Side-chain requirements of a minibinder against an acyl carrier protein

The starting design is a 66-residue minibinder that lays two helices against a largely helical face of an acyl carrier protein from Alphaproteobacteria. All structures and effects on binding described here are computed, not measured.

Target: MSVSEDTFNTLCQLLEPFNTAKIALKPDTDISADLNIDSVTVMDFVMEVEDRFNIDIPLNVLSETRSLGDLVKVVDARLAKV

Starting design: NSPLEEAAERALELFLSRIRLLRELLRAYYLSGKISAEEAERRFEEMARKMEAQFERRLARIAAAQ

In silico complex, binder last:
């Protein structure tokens, strides 16, 4: 059983309120561009992620994160440090 | 500094850095014409309350861990 798959599914659940166009969410989905949401809205989503997983994601890490797959890796890495 | 104090300092640093980024983003959106000044203020207040609440929850969890 893959931890990354569980993380991905949870991220999709948390992202659903922002997925108004109801596109299929994939690891290569660009969070802001494909969902047509701005960076402030992305921050709102990321805060929900942090609360769900009880982690902190630094700004420099977020600035390098574009896709859902990138965010899965970030979340898994932060969970391993806890 | 104790591990508790260090954890609280990191939580404060994260909170302050996010408030700063939020302000910068909304100012840029206003100056580029994407949102009105009123909308920028409304979004700042809404998100800042969420960030503050998150920060307070983190502090409570840190205090509870001792």
């Amino acid at each position: 059983m893959s931890v990354s798959e569980d993380t991905f599914n949870t991220l999709c659940q948390l992202l659903e309120p922002f997925n108004t166009a109801k596109i299929a969410l994939k690891p290569d989905t660009d969070i802001s561009a494909d969902l047509n949401i701005d960076s402030v809205t992305v921050m709102d989503f990321v805060m929900e992620v942090e609360d769900r997983f009880n982690i902190d994601i630094p700004l420099n890490v977020l600035s390098e994160t574009r896709s859902l797959g990138d965010l899965v890796k970030v979340v898994d890495a932060r969970l391993a440090k806890v | 500094n104790s591990p508790l104090e260090e954890a609280a300092e990191r939580a404060l640093e994260l909170f302050l850095s996010r408030i700063r980024l939020l302000r910068e983003l909304l100012r840029a959106y206003y100056l580029s014409g994407k949102i009105s000044a009123e909308e920028a203020e409304r979004r700042f207040e809404e998100m800042a309350r969420k960030m503050e609440a998150q920060f307070e929850r983190r502090l409570a969890r840190i205090a509870a861990a001792q």

The binder's first helix rests mainly on the target's nonpolar Val40, Met43 and Leu59. Its second helix covers target Met47 and sets basic side chains against target Asp38, Asp44, Glu50, Asp51 and Asp56. Every substitution is in the binder, and each design is built from and compared with the reference, the best design so far.

The first design changes methionine 51, a second-helix residue lying against target Met47, to isoleucine. Predicted binding barely moves, and methionine stays. Isoleucine keeps the same contact, suggesting that either nonpolar side chain serves.

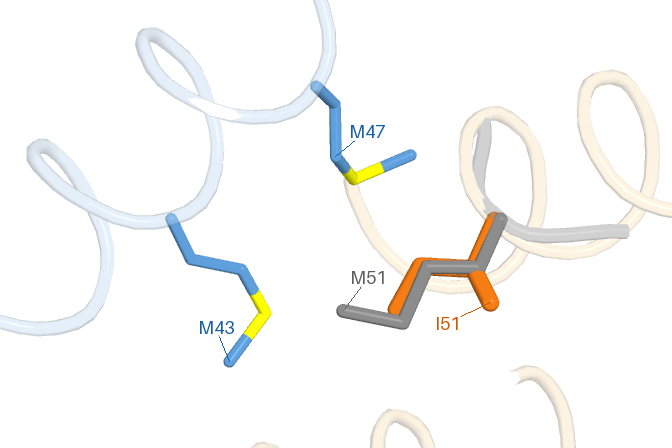
Methionine 51 (gray) to isoleucine (orange), beside target Met43 and Met47 (blue). Throughout, dashed lines are the polar contacts of just the one model drawn; the text follows the consensus of the predictions, so the two can differ.

The next changes leucine 14 to phenylalanine, arginine 18 to tyrosine and lysine 50 to tyrosine. Leu14 touches target Asp56, while Arg18 and Lys50 form salt bridges with target Glu50 and Asp44, respectively. When introduced together, these substitutions greatly impair predicted binding. No reliable placement emerges, plausibly because tyrosine cannot replace the lost charges.

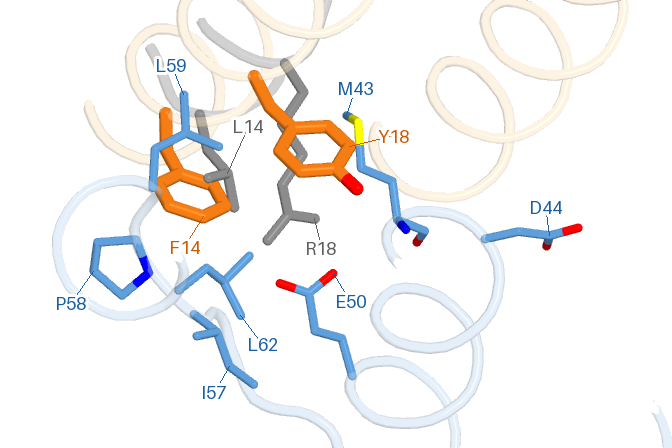
Arginine 18 to tyrosine and leucine 14 to phenylalanine, overlaid on the reference pose near target Met43, Glu50 and Leu59.

Consider leucine 14 to alanine, arginine 18 to glycine, arginine 57 to glutamine and arginine 58 to lysine, at positions that collectively meet target Glu50, Asp51 and Asp56. Modelled binding is far worse. The binder's position becomes uncertain, and removing positive charge opposite this acidic patch is a likely cause.

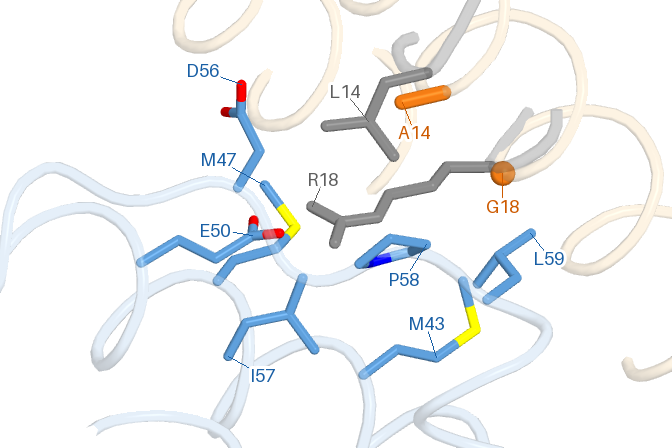
Arginine 18 to glycine and leucine 14 to alanine, near target Met43, Glu50 and Asp56.

Binder Met47, on the second helix, lies against target Met43 and Asp44. When it comes to changing methionine 47 to lysine, predicted binding gets worse. Lysine pairs with target Asp44 and touches target Val40 but leaves target Met43, so the salt bridge apparently does not repay placing a charge beside nonpolar surface.

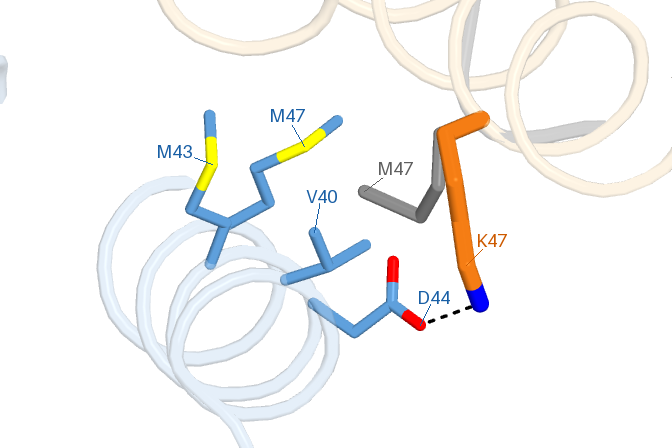
Methionine 47 to lysine, among target Val40, Met43 and Asp44.

Another design combines leucine 21 to phenylalanine, leucine 22 to alanine, methionine 47 to alanine and glutamine 54 to asparagine. The first three cover the patch around target Val40, Met43 and Leu59, and Gln54 hydrogen-bonds to target Met47, Glu50 and Asp51. The computed consequence is weaker binding. Phe21 adds contact with target Ser39, but the alanines only graze target Val40 and Asn54 loses the bond to target Glu50. The shortened side chains probably lack reach.

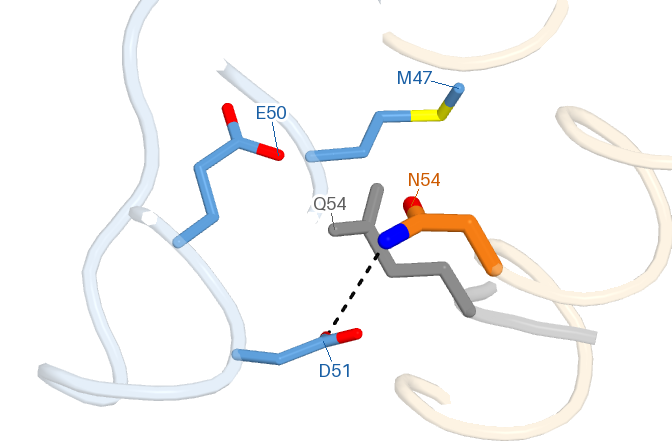
Glutamine 54 to asparagine, facing target Met47, Glu50 and Asp51.

Next come leucine 22 to phenylalanine, methionine 51 to serine, arginine 57 to glutamate and arginine 58 to lysine. The first two touch target Val40 and Met47, and the arginines pair with target Glu50, Asp51 and Asp56. Once these substitutions are in the sequence, expected affinity is far lower. There is no dependable pose to inspect, though Glu57 may repel target Asp51.

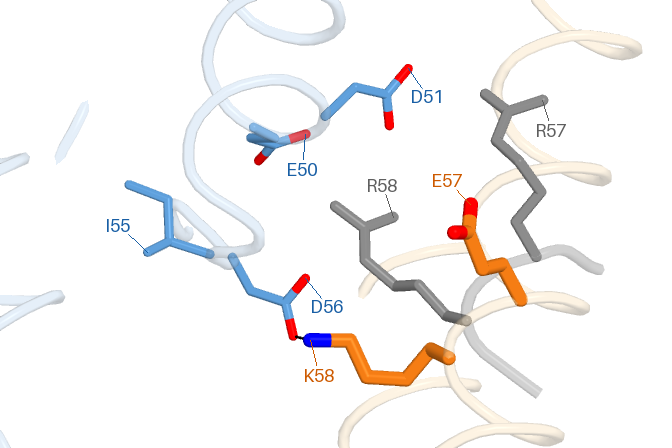
Arginine 58 to lysine and arginine 57 to glutamate, near target Glu50, Asp51 and Asp56.

Leucine 22 to phenylalanine, on the first helix opposite target Val40, is then made alone. It pushes predicted binding sharply downward. The ring still meets that valine, but binder Leu21 and Met47 lose target Met43, as though the added bulk props the surfaces apart.

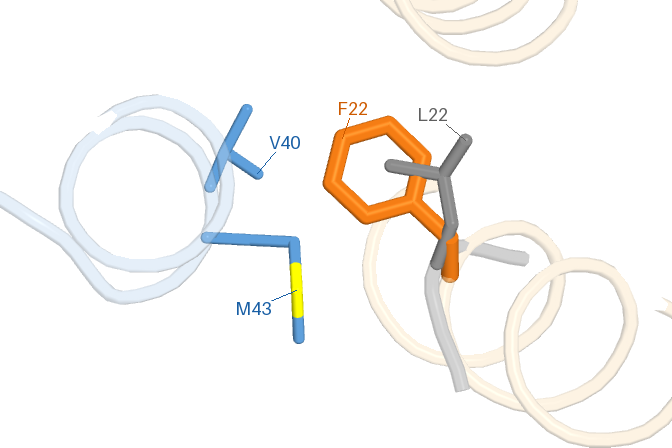
Leucine 22 to phenylalanine, beside target Val40 and Met43.

Further along that helix, Tyr29 rests on target Asp38 and Val40 and hydrogen-bonds to the backbone of target Ser39. When introduced into this binder, tyrosine 29 to aspartate impairs modelled binding. Those contacts disappear, and the new carboxylate sits close to target Asp38, which probably repels it.

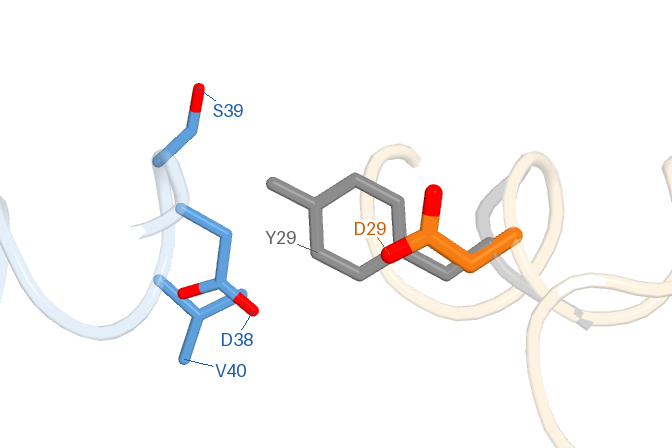
Tyrosine 29 to aspartate, near target Asp38, Ser39 and Val40.

Consider arginine 18 to lysine. This first-helix arginine lies across target Met43 and Leu59, pairs with target Glu50 and bonds to the backbone of target Ile57. Predicted binding improves, and this design becomes the reference. Lysine keeps the packing and salt bridge without the backbone bond, while binder Met51 gains target Met43. The slimmer side chain may fit better, although the contacts do not clearly explain the gain.

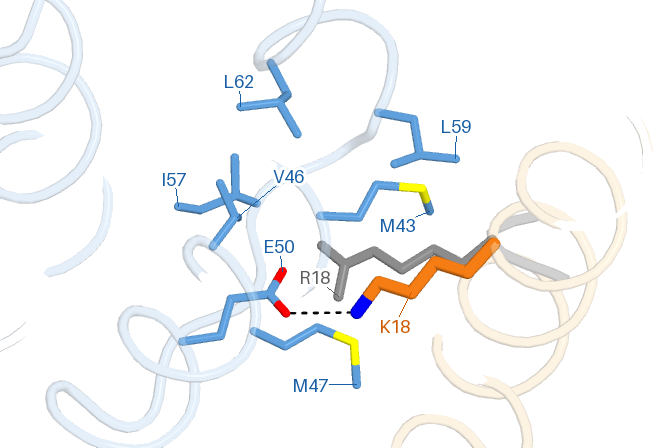
Arginine 18 to lysine, among target Met43, Glu50, Ile57 and Leu59.

Leu25, also on the first helix, covers target Ser39 and Val40. With leucine 25 to glutamate, computed binding gets worse. Glu25 hydrogen-bonds to the serine but gives up the valine, and binder Lys18 and Met51 lose target Met43. In this setting, the lost packing seems to outweigh the polar gain.

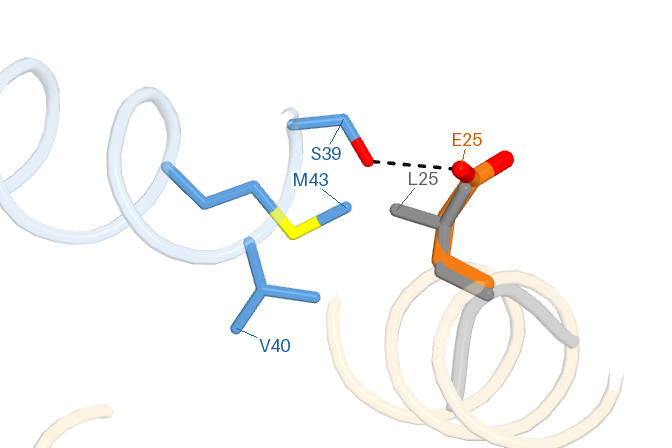
Leucine 25 to glutamate, beside target Ser39, Val40 and Met43.

The following design carries serine 17 to aspartate, glutamine 54 to histidine, arginine 58 to lysine and arginine 61 to methionine. Ser17 only brushes target Leu59, Gln54 meets target Met47, Glu50 and Asp51, Arg58 pairs with target Asp56, and Arg61 hydrogen-bonds to target Asn54. The predicted consequence is poorer binding. The first three positions keep their partners, but Met61 cannot preserve the hydrogen bond and binder Met47 loses target Met43. Either loss may contribute.

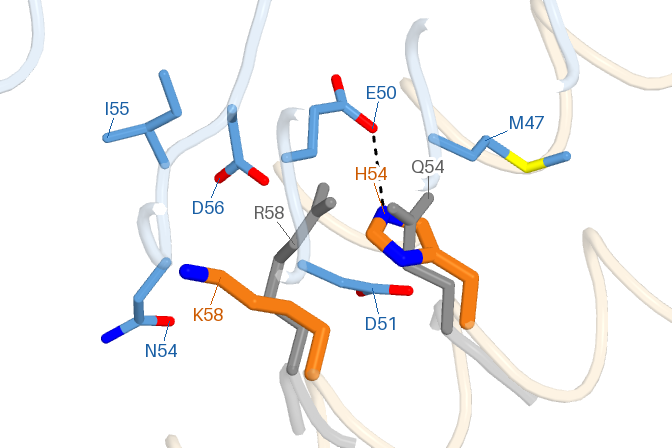
Glutamine 54 to histidine and arginine 58 to lysine, facing target Met47, Glu50, Asp51 and Asp56.

Leucine 14 to phenylalanine, arginine 43 to methionine, methionine 51 to serine and arginine 58 to isoleucine come together. Leu14 touches target Asp56, Met51 covers target Met43 and Met47, and the arginines pair with target Asp38 and Asp56. Once all are in place, expected affinity is much lower. The binder finds no trustworthy position, perhaps because charge pairing and nonpolar cover are removed at once.

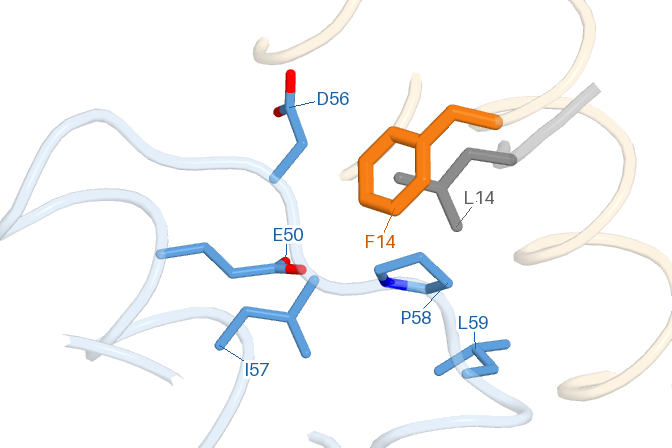
Leucine 14 to phenylalanine, near target Asp56, Pro58 and Leu59.

Leucine 21 to arginine and leucine 25 to lysine replace residues covering target Ser39, Val40, Met43 and Leu59, alongside arginine 61 to lysine opposite target Asn54. Together they drive modelled binding steeply downward. Arg21 and Lys61 retain their partners, but Lys25 loses target Val40, and binder Lys18 and Met51 lose target Met43. Positive charges probably suit this nonpolar patch poorly.

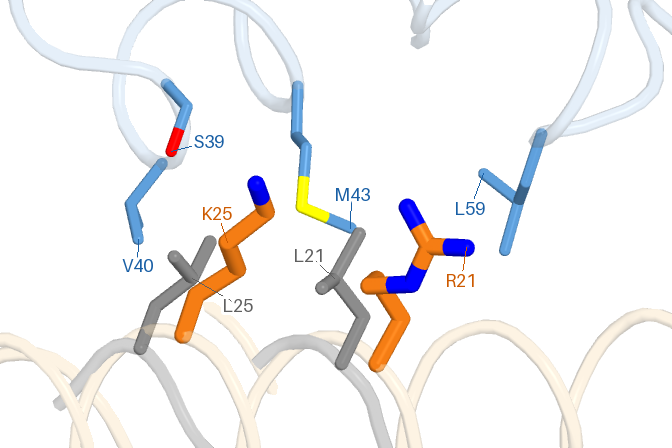
Leucine 25 to lysine and leucine 21 to arginine, against target Ser39, Val40, Met43 and Leu59.

Serine 17 to aspartate, glutamine 54 to histidine and arginine 58 to lysine recur, now with methionine 51 to isoleucine, whose methionine touches target Met43 and Met47. When introduced together, they improve predicted binding, and all four pass into the reference. Ile51 keeps only target Met47, which binder Lys18 and Met47 now also reach. His54 lies against target Glu50 while preserving glutamine's hydrogen bonds, and Lys58 still pairs with target Asp56. The earlier design sharing three of these substitutions suggests that keeping Arg61, adding Ile51, or both make the difference.

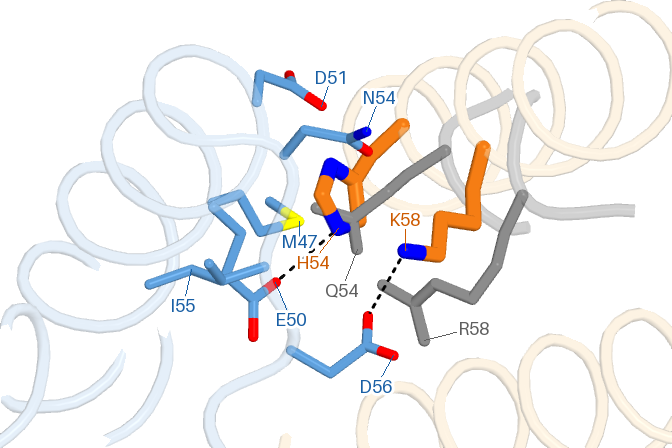
Glutamine 54 to histidine and arginine 58 to lysine, beside target Met47, Glu50, Asp51 and Asp56.

Consider leucine 21 to phenylalanine, leucine 22 to alanine and alanine 53 to glycine. The leucines cover target Met43, Leu59 and Val40, whereas Ala53 has no lasting partner. Computed binding worsens. Phe21 again reaches target Ser39, but Ala22, Tyr29 and Arg43 of the binder all lose their packing against target Val40. Uncovering that valine is a likely cost, and glycine may also loosen the second helix.

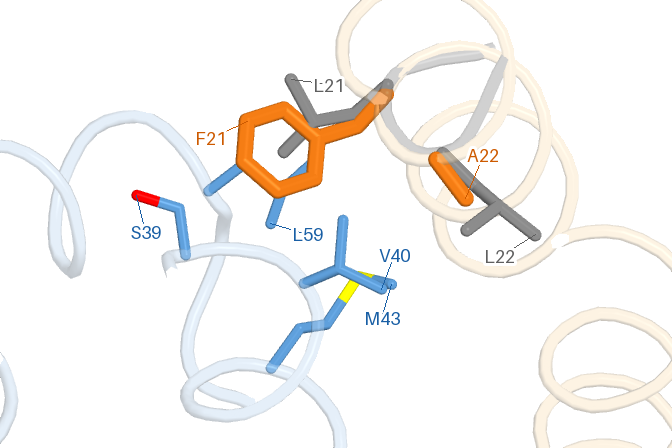
Leucine 21 to phenylalanine and leucine 22 to alanine, near target Ser39, Val40, Met43 and Leu59.

On the first helix, Leu14 meets target Asp56, Asp17 skims target Leu59, and Leu22 and Leu26 touch target Val40. When it comes to leucine 14 to methionine, aspartate 17 to serine, leucine 22 to tyrosine and leucine 26 to valine, predicted binding gets far worse. Tyr22 contacts target Val40 and Met43, but binder Val26, Tyr29 and Arg43 no longer rest on that valine. As with phenylalanine, a ring at position 22 seems too bulky.

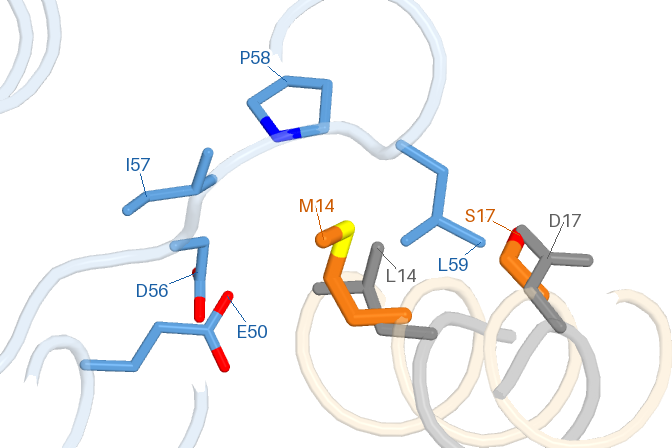
Leucine 14 to methionine and aspartate 17 to serine, near target Asp56, Pro58 and Leu59.

Another design joins leucine 26 to methionine, methionine 47 to lysine and arginine 57 to phenylalanine. Leu26 touches target Val40, binder Met47 spans target Val40, Met43, Asp44 and Met47, and Arg57 pairs with target Asp51. The consequence is a large fall in modelled binding. Met26 scarcely reaches the valine, Lys47 pairs with target Asp44 but leaves the target methionines, and Phe57 offers target Asp51 no countercharge. These losses probably add up.

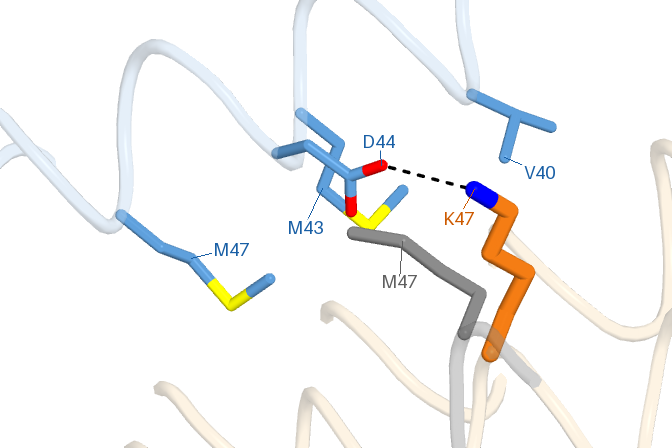
Methionine 47 to lysine, beside target Val40, Met43, Asp44 and Met47.

Leucine 21 to phenylalanine and leucine 25 to glutamate, over target Ser39, Val40, Met43 and Leu59, are combined with phenylalanine 55 to histidine, at a position without persistent target contact. Once they are in the sequence, predicted affinity is higher, and all three are kept. Phe21 spans target Ser39, Met43 and Leu59, Glu25 and Tyr29 hydrogen-bond to that serine, and Arg61 pairs with target Asp51. Since Glu25 alone was unfavorable in an earlier reference, the neighboring ring may make up for lost packing, but no substitution's share is isolated.

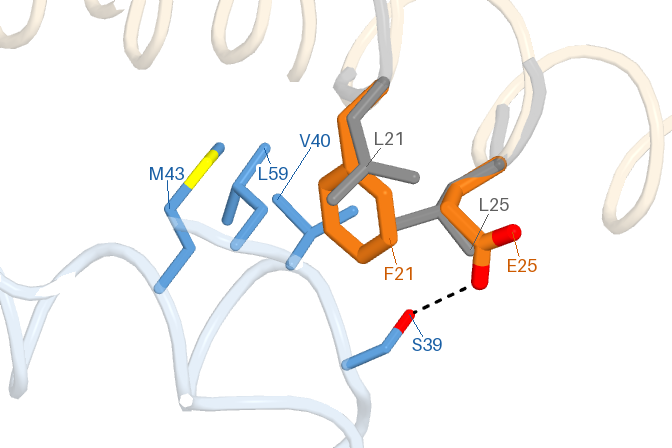
Leucine 21 to phenylalanine and leucine 25 to glutamate, against target Ser39, Val40, Met43 and Leu59.

This design is the best overall, with a confidently modelled interface and far better predicted binding than the start. It carries Asp17, Lys18, Phe21, Glu25, Ile51, His54, His55 and Lys58.

Final design: NSPLEEAAERALELFLDKIRFLREELRAYYLSGKISAEEAERRFEEMARKIEAHHERKLARIAAAQ

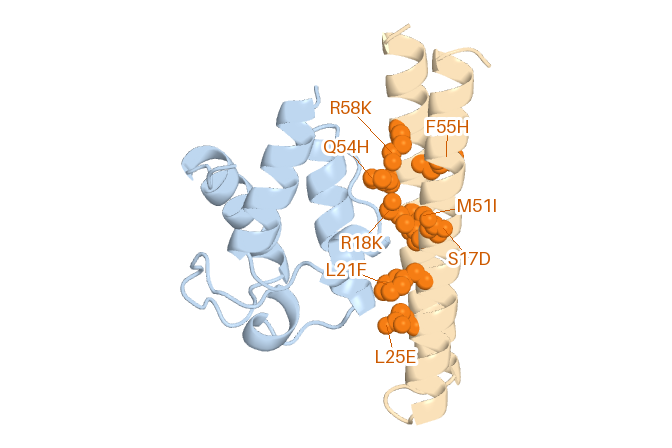
The final complex, with the target pale blue, the binder pale orange and side chains that differ from the start as orange spheres.

Against this target, the predictions favor a closely fitted nonpolar center bordered by positive charge. Binder Leu22 and Leu26 cover target Val40, leucine or phenylalanine at 21 covers target Met43 and Leu59, and methionine at 47 with methionine or isoleucine at 51 completes the center. Tyr29 bonds to target Ser39, and glutamine or histidine at 54 bonds to target Glu50. Basic residues at binder positions 18, 43, 50, 57, 58 and 61 meet the target's carboxylates, with lysine preferred at 18, although the others are varied only in combination. Glutamate at 25 is favored only in the design that also has Phe21 and His55. The predictions disfavor an aromatic ring or, less certainly, alanine at binder position 22, lysine at 47, aspartate at 29, paired positive charges at 21 and 25, and combinations that strip away the basic border.